# Mutations in a minibinder against DNA gyrase subunit A

The binder covers a patch of bacterial DNA gyrase subunit A where nonpolar side chains on β-strands lie beside a short helical segment and loops bearing several charged residues. The starting design, a 93-residue minibinder, meets this surface with its first and third helices.

Target sequence: MVVPQKPLYLLIVTRDGYAKRTPLEEIKPRRKGSKGASALREELKLGGAAVVSDNGDVLIVTARGRVLRTDVREIAVISRTGRGGRVIQLEEGDQVVAVLPL

Starting binder sequence: SKKNWDLEGLSEDEMLDLLEEQFEIAFKLYKEARKDPKDKKAKKEIEDTYSNVSSLVKALKNLPDKSSEAIIDIVVGKELLKMLKEALERMNQ

In silico complex, binder last:
């Protein structure tokens, strides 16, 4: 009996409420000697991250106590360098602080 | 192969470089094991890679003030540990 391989994604949500899913296999080794100078790392303001499949829900939690429940299928699958789309509109001074897969 | 890194002597960036190299190996091993689960020749390599990923994830989790990249690699590493364990369990059937 063979269990089907489920597709897996790295879900990233930024502090200001943008989200994307990137196929897990797109995580590649960095070039040796390229210390933390990546423009992506300097620009990434991480609110939360999780590994998710192609279905199911996640909770997005904010510092001011908002909780959004959304279906992972509504979060675009984008390459690691892509921006992603807005999934939550935040009030001024709020930020995403956690992402919790269900 | 199993690695015996001196983790206390490594910077966060060095740990991330090593961990991401192990990710590439882990993904390859997982794919091969799912393709042919009765071929047990890779069992030791999977066990070694599991140990390598586990030790780096543990070391990274203990760092204060981790970068976003370290947080992401911890999340990915934990999932790969589950996947490698699943592959080993199927080989033992």
């Amino acid at each position: 009996m063979v269990v089907p391989q489920k597709p897996l994604y790295l879900l990233i949500v930024t502090r200001d409420g943008y989200a994307k899913r990137t196929p897990l296999e797109e995580i590649k080794p960095r070039r040796k000697g390229s210390k933390g100078a990546s423009a992506l790392r300097e620009e990434l303001k991480l609110g939360g991250a999780a590994v998710v499949s192609d279905n199911g829900d996640v909770l997005i939690v904010t510092a001011r106590g908002r909780v959004l429940r959304t279906d992972v299928r509504e979060i675009a699958v984008i390459s690691r360098t892509g921006r992603g789309g807005r999934v939550i509109q935040l009030e001024e001074g709020d930020q995403v602080v956690a992402v919790l897969p269900l | 192969s199993k690695k015996n890194w001196d983790l206390e002597g490594l910077s966060e960036d060095e740990m991330l470089d090593l961990l991401e190299e192990q990710f590439e190996i882990a993904f390859k091993l997982y794919k091969e094991a799912r393709k042919d689960p009765k071929d047990k020749k890779a069992k030791k390599e999977i066990e070694d890679t599991y140990s390598n990923v586990s030790s780096l994830v543990k070391a990274l989790k203990n760092l204060p003030d981790k970068s976003s990249e370290a947080i992401i690699d911890i999340v990915v590493g934990k999932e790969l540990l589950k996947m490698l364990k699943e592959a080993l369990e199927r080989m033992n059937q």

Binding has not been measured, and every structure and effect described here is a computed prediction. Each variant is made from the best design so far, called the parent, and is compared with it. All mutations are in the binder.

(1) V76Q replaces a helix 3 valine that rests against target L10 and L24. By the model, the variant is less likely to bind, and V76 stays. The glutamine hydrogen-bonds to the backbone of target L24 and reaches target I27, but leaves L10, while binder E69 gains a hydrogen bond to target S38. The new bonds apparently do not repay the cost of placing a polar amide among leucines.

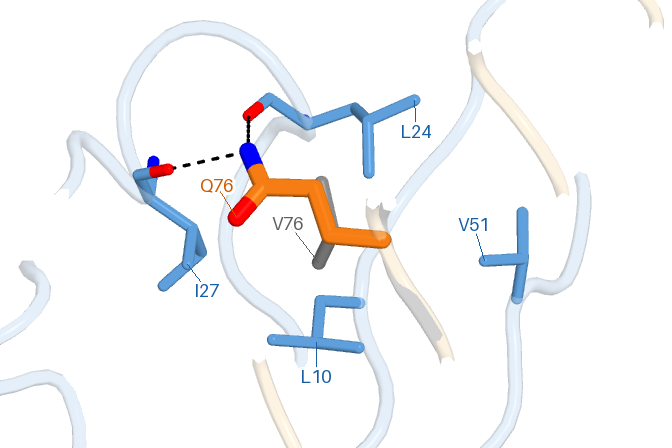
V76Q, with the old side chain in gray, the new one in orange, and target L10, L24, I27 and V51 in blue. The close-ups each come from a single predicted structure, whose polar contacts are dashed; some don't hold up in repeat predictions, and the text doesn't count them.

(2) E21D shortens a helix 1 glutamate that only grazes target P29. The predicted chance of binding is about the same, and the parent is kept. The aspartate is just as peripheral, which probably explains the tolerance. Binder Y30 loses its contact with target Q5 at no evident cost.

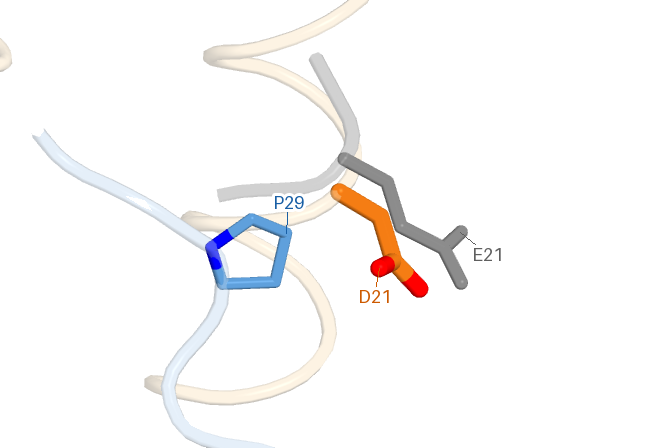
E21D beside target P29.

(3) F27H changes the helix 1 ring that lies against target L24 and E25. The model finds this variant less likely to bind, so it is dropped. Histidine makes no stable contact with the target, and binder Y30 again leaves target Q5. The smaller, more polar ring seems to give up the packing of phenylalanine without supplying anything in its place.

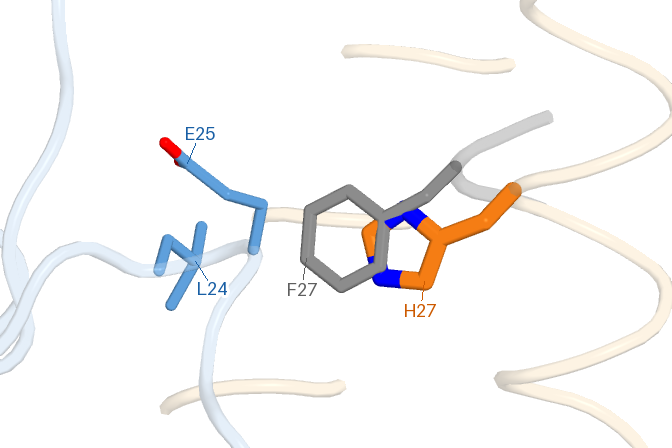
F27H with target L24 and E25.

(4) V53L+E79R alters a helix 2 valine with no lasting target contact and a helix 3 glutamate that lies on target L8 and V51. The pair is predicted to be more likely to bind, and this variant becomes the parent. Binder L53 remains off the interface, and R79 touches the same two residues as the glutamate. Leucine may fill the binder's interior better, or the long arginine chain may suit the nonpolar surface better than an acid, but neither mutation can be credited alone.

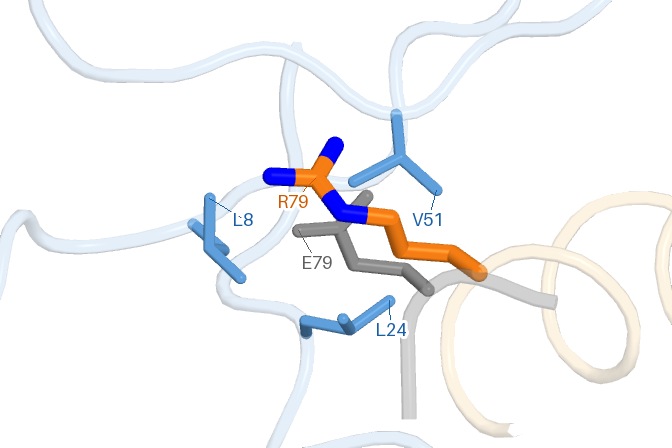
E79R with target L8, L24 and V51.

(5) E21F+V75T changes the glutamate at the edge of target P29 and a helix 3 valine seated on target A49 and A50. Binding becomes far less likely in the model, and neither mutation is kept. Binder F21 still hardly reaches the proline, while T75 holds target A50 but loses A49. A hydroxyl on this nonpolar spot is a plausible cause, although an exposed phenylalanine could also contribute.

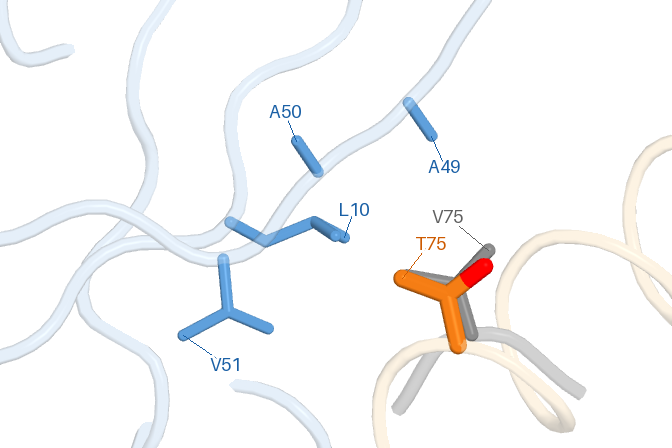
V75T with target L10, A49, A50 and V51.

(6) R79Q removes the charge from the side chain lying across target L8 and V51. The variant is computed to be about as likely to bind as the parent, which retains R79. Glutamine keeps both contacts, though binder E20 no longer packs against target R30. A positive charge at position 79 therefore appears unnecessary.

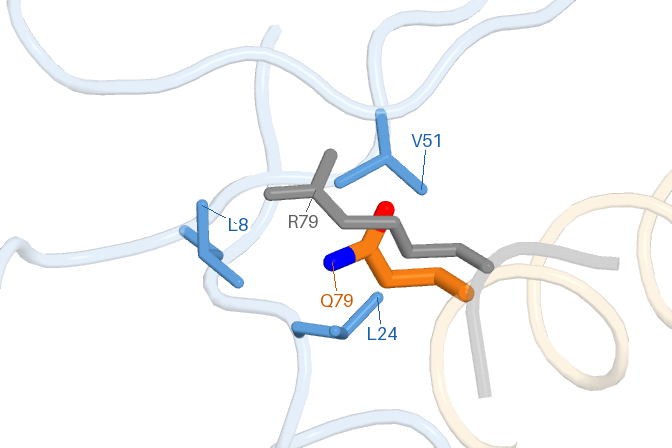
R79Q with target L8, L24 and V51.

(7) I72L exchanges a helix 3 isoleucine, nestled among target L10, I12 and L46, for its isomer. The modelled likelihood of binding is essentially unchanged, and I72 stays. Leucine meets the same three residues, and binder V75 gains a contact with target L10. This site seems to accept either branching pattern in a nonpolar side chain of this size.

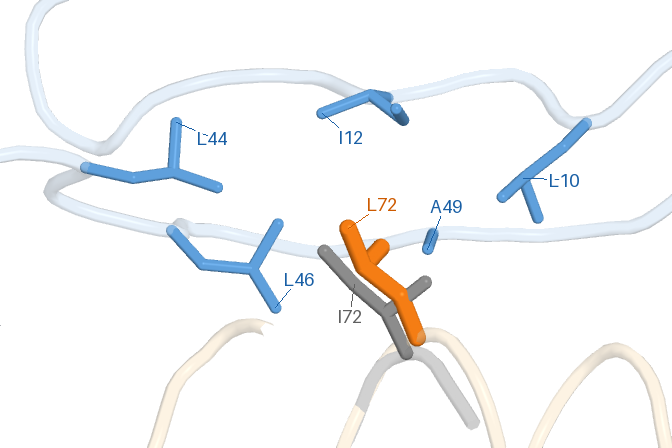
I72L among target L10, I12, L44, L46 and A49.

(8) F27E puts an acid in place of the ring that covers target L24 and E25. By the model, the result is far less likely to bind and is discarded. The binder cannot be placed on the target with confidence, so no new contacts can be described. Judging from the parent, the mutation probably removes nonpolar packing while bringing a negative charge close to target E25.

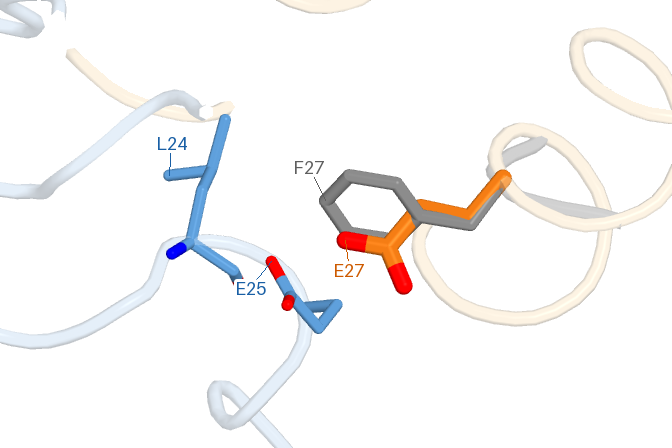
F27E laid onto the parent's pose, with target L24 and E25.

(9) E69K reverses the charge of a helix 3 glutamate that, in this parent, forms a salt bridge with target R30, touches target S38 and sits near the like-charged target E42. The model makes binding much less likely, and E69 is retained. The lysine lies against target R41 instead. Binder E20 loses both its packing and its backbone hydrogen bond with target R30, and binder V75 loses target A49. A positive charge near two target arginines may be unsettling the wider interface.

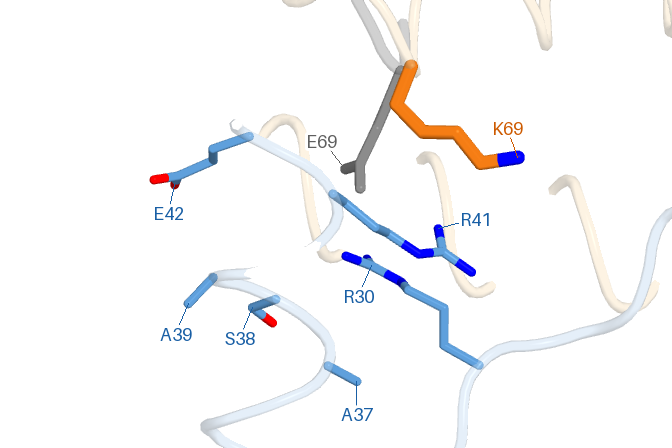
E69K with target R30, S38, R41 and E42.

(10) V75F enlarges the valine that sits on target A49 and A50. This variant is far less likely to bind according to the model, and the parent stands. The prediction gives no reliable arrangement of the two chains. Helix 3 presumably passes too close to the target strand here to leave room for an aromatic ring.

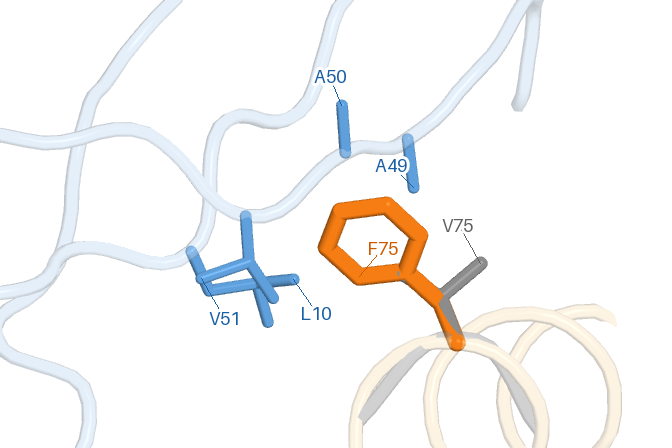
V75F laid onto the parent's pose, with target L10, A49, A50 and V51.

(11) A42V adds bulk to a helix 2 alanine that has no persistent contact with the target. The model rates the variant more likely to bind, and V42 is carried forward. The valine makes no such contact either, so the interface does not explain the gain. An effect on the packing of the binder's own helices is possible.

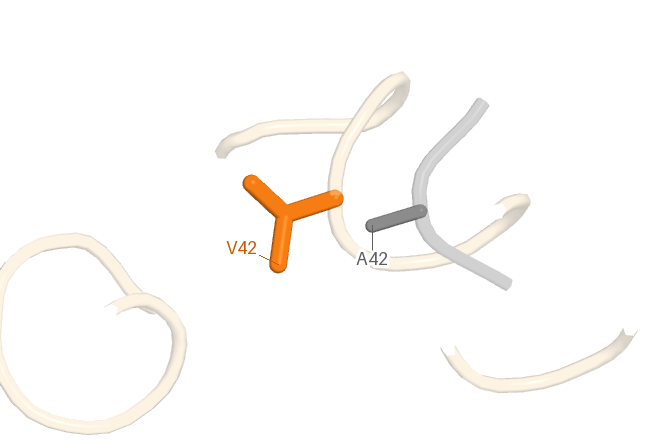
A42V, with no target residue near enough to be drawn.

(12) S68D replaces a helix 3 serine that touches target L46. Binding is predicted to be more likely, making this variant the new parent. Aspartate keeps the contact and adds a hydrogen bond to the backbone of target L46. A carboxylate is a good acceptor for a backbone NH, and this bond probably helps fasten helix 3 to the target loop.

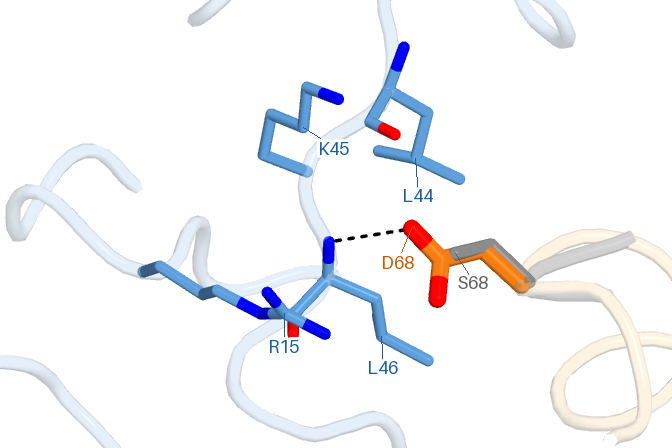
S68D with target R15, L44, K45 and L46.

(13) E69L substitutes a nonpolar side chain for the glutamate that lies against target R30 and forms a salt bridge with it. The computed chance of binding hardly moves, and the mutation is not adopted. Leucine turns to target R41, binder D13 also loses its salt bridge with target R30, and binder R79 picks up target L8. Taken with E69K, this suggests that losing the acid is tolerable and that introducing a positive charge is the costly step.

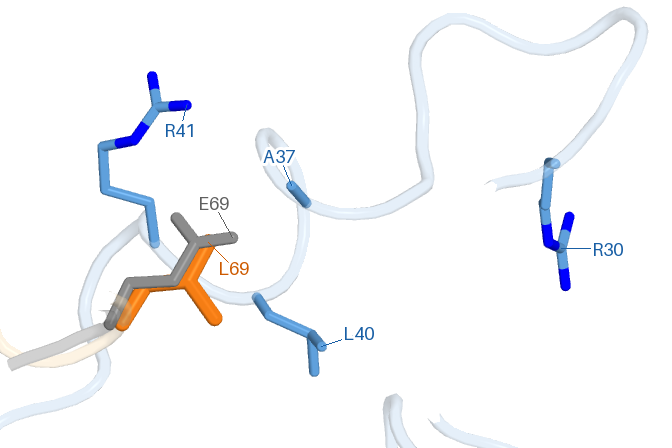
E69L with target R30, A37, L40 and R41.

(14) I71D+M83I changes two helix 3 residues, an isoleucine against target L46 and a methionine against target L8. The double mutant is less likely to bind in the model and is set aside. Each new side chain only brushes its former partner, and binder E20 loses contact with target P29. Weaker nonpolar packing is the likely reason, though the cost cannot be divided between the two mutations.

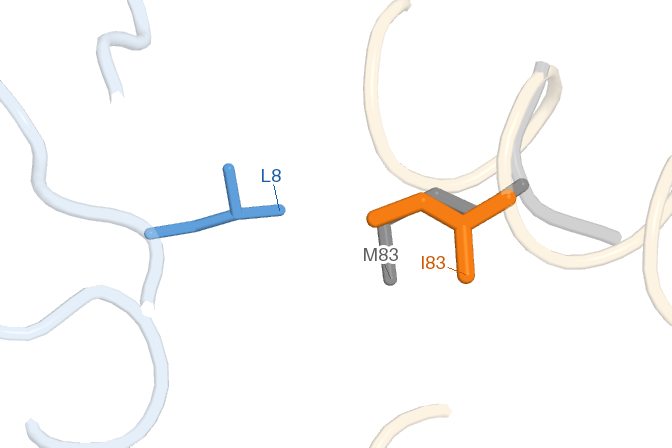
M83I beside target L8.

(15) E20K reverses the charge of a helix 1 glutamate that lies along target P29 and R30 and hydrogen-bonds to the R30 backbone. The model judges the variant far less likely to bind, so E20 remains. The lysine touches target K28 instead, and the binder shifts on the target. Binder R34 loses its hydrogen bond to the target V3 backbone, and binder V75 leaves target A49. Lysine cannot accept a hydrogen bond as glutamate does, and it is probably repelled by this basic loop.

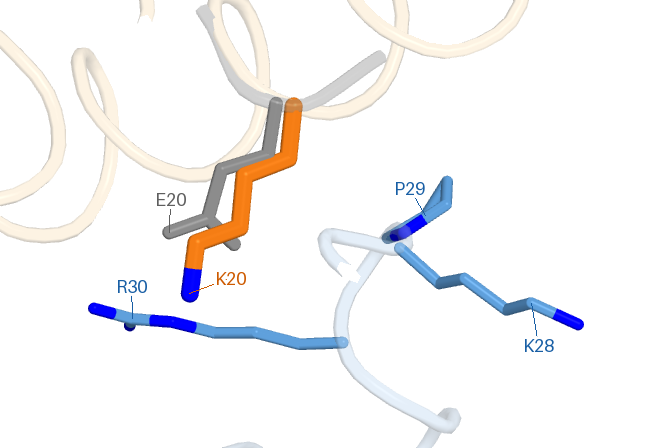
E20K with target K28, P29 and R30.

(16) F27K places a long, basic side chain where the ring meets target L24 and E25. By the model, it is about as likely to bind as the parent, and F27 is kept. The lysine hydrogen-bonds to the backbone of target L24 and I27. Binder F23 loses target I27, while binder R79 gains target L8. The new bonds appear to offset the lost ring packing, a compensation not seen with histidine or glutamate.

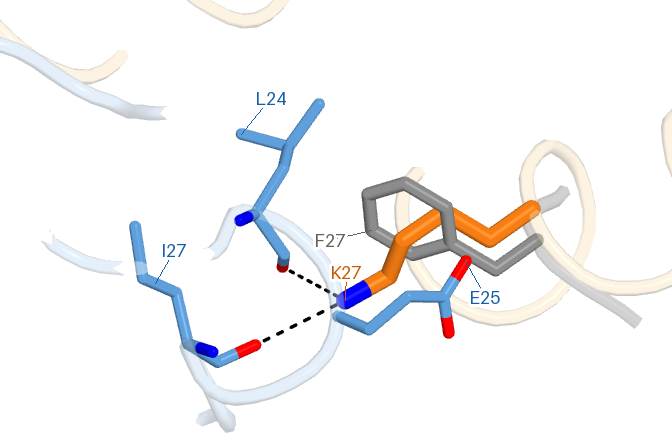
F27K with target L24, E25 and I27.

(17) Y30Q replaces a helix 1 tyrosine that leans on target Q5. The predicted likelihood of binding stays level, and the parent is unchanged. Glutamine has no consistent contact with the target, which suggests that the tyrosine's contact at this edge contributes little.

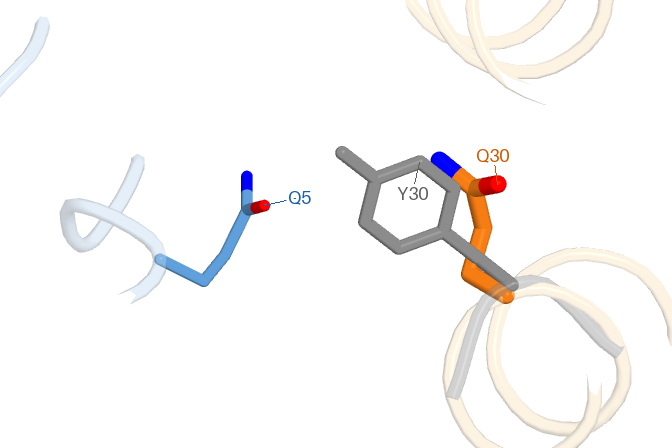
Y30Q beside target Q5.

The best design overall is the variant from paragraph 12, which carries A42V+V53L+S68D+E79R. By the model, it is far more likely to bind than the starting design, and its interface is predicted with confidence.

Final binder sequence: SKKNWDLEGLSEDEMLDLLEEQFEIAFKLYKEARKDPKDKKVKKEIEDTYSNLSSLVKALKNLPDKSDEAIIDIVVGKRLLKMLKEALERMNQ

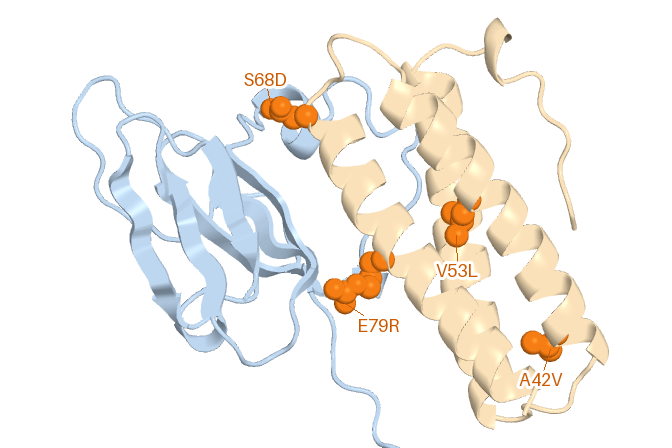
The final complex, with the target in pale blue, the binder in pale orange and the side chains that differ from the start as orange spheres.

Over the target's strands, the predictions favor a helix with closely fitted nonpolar side chains. Binder position 72 takes isoleucine or leucine against target L10, I12 and L46. Valine suits position 76, against target L10 and L24, and position 75, against target A49 and A50. Glutamine at 76 and a bulky ring at 75 are disfavored. Keeping binder I71 and M83 and avoiding threonine at 75 also seem prudent, though that evidence comes only from double mutants.

Along the target's loops, the predictions favor acids that can hydrogen-bond to the backbone, namely binder E20 at target R30 and binder D68 at target L46. Binder D13, D17 and E69 form salt bridges with target R30. The last of these can give way to leucine, but lysine at either 20 or 69 is strongly disfavored. Position 27 does best with a side chain that engages the region around target L24, through phenylalanine packing or lysine hydrogen bonds, while histidine and especially glutamate fare worse.

The model tolerates aspartate at binder position 21 and glutamine at 30 or 79. It also favors valine over alanine at 42, so positions away from the interface deserve attention too.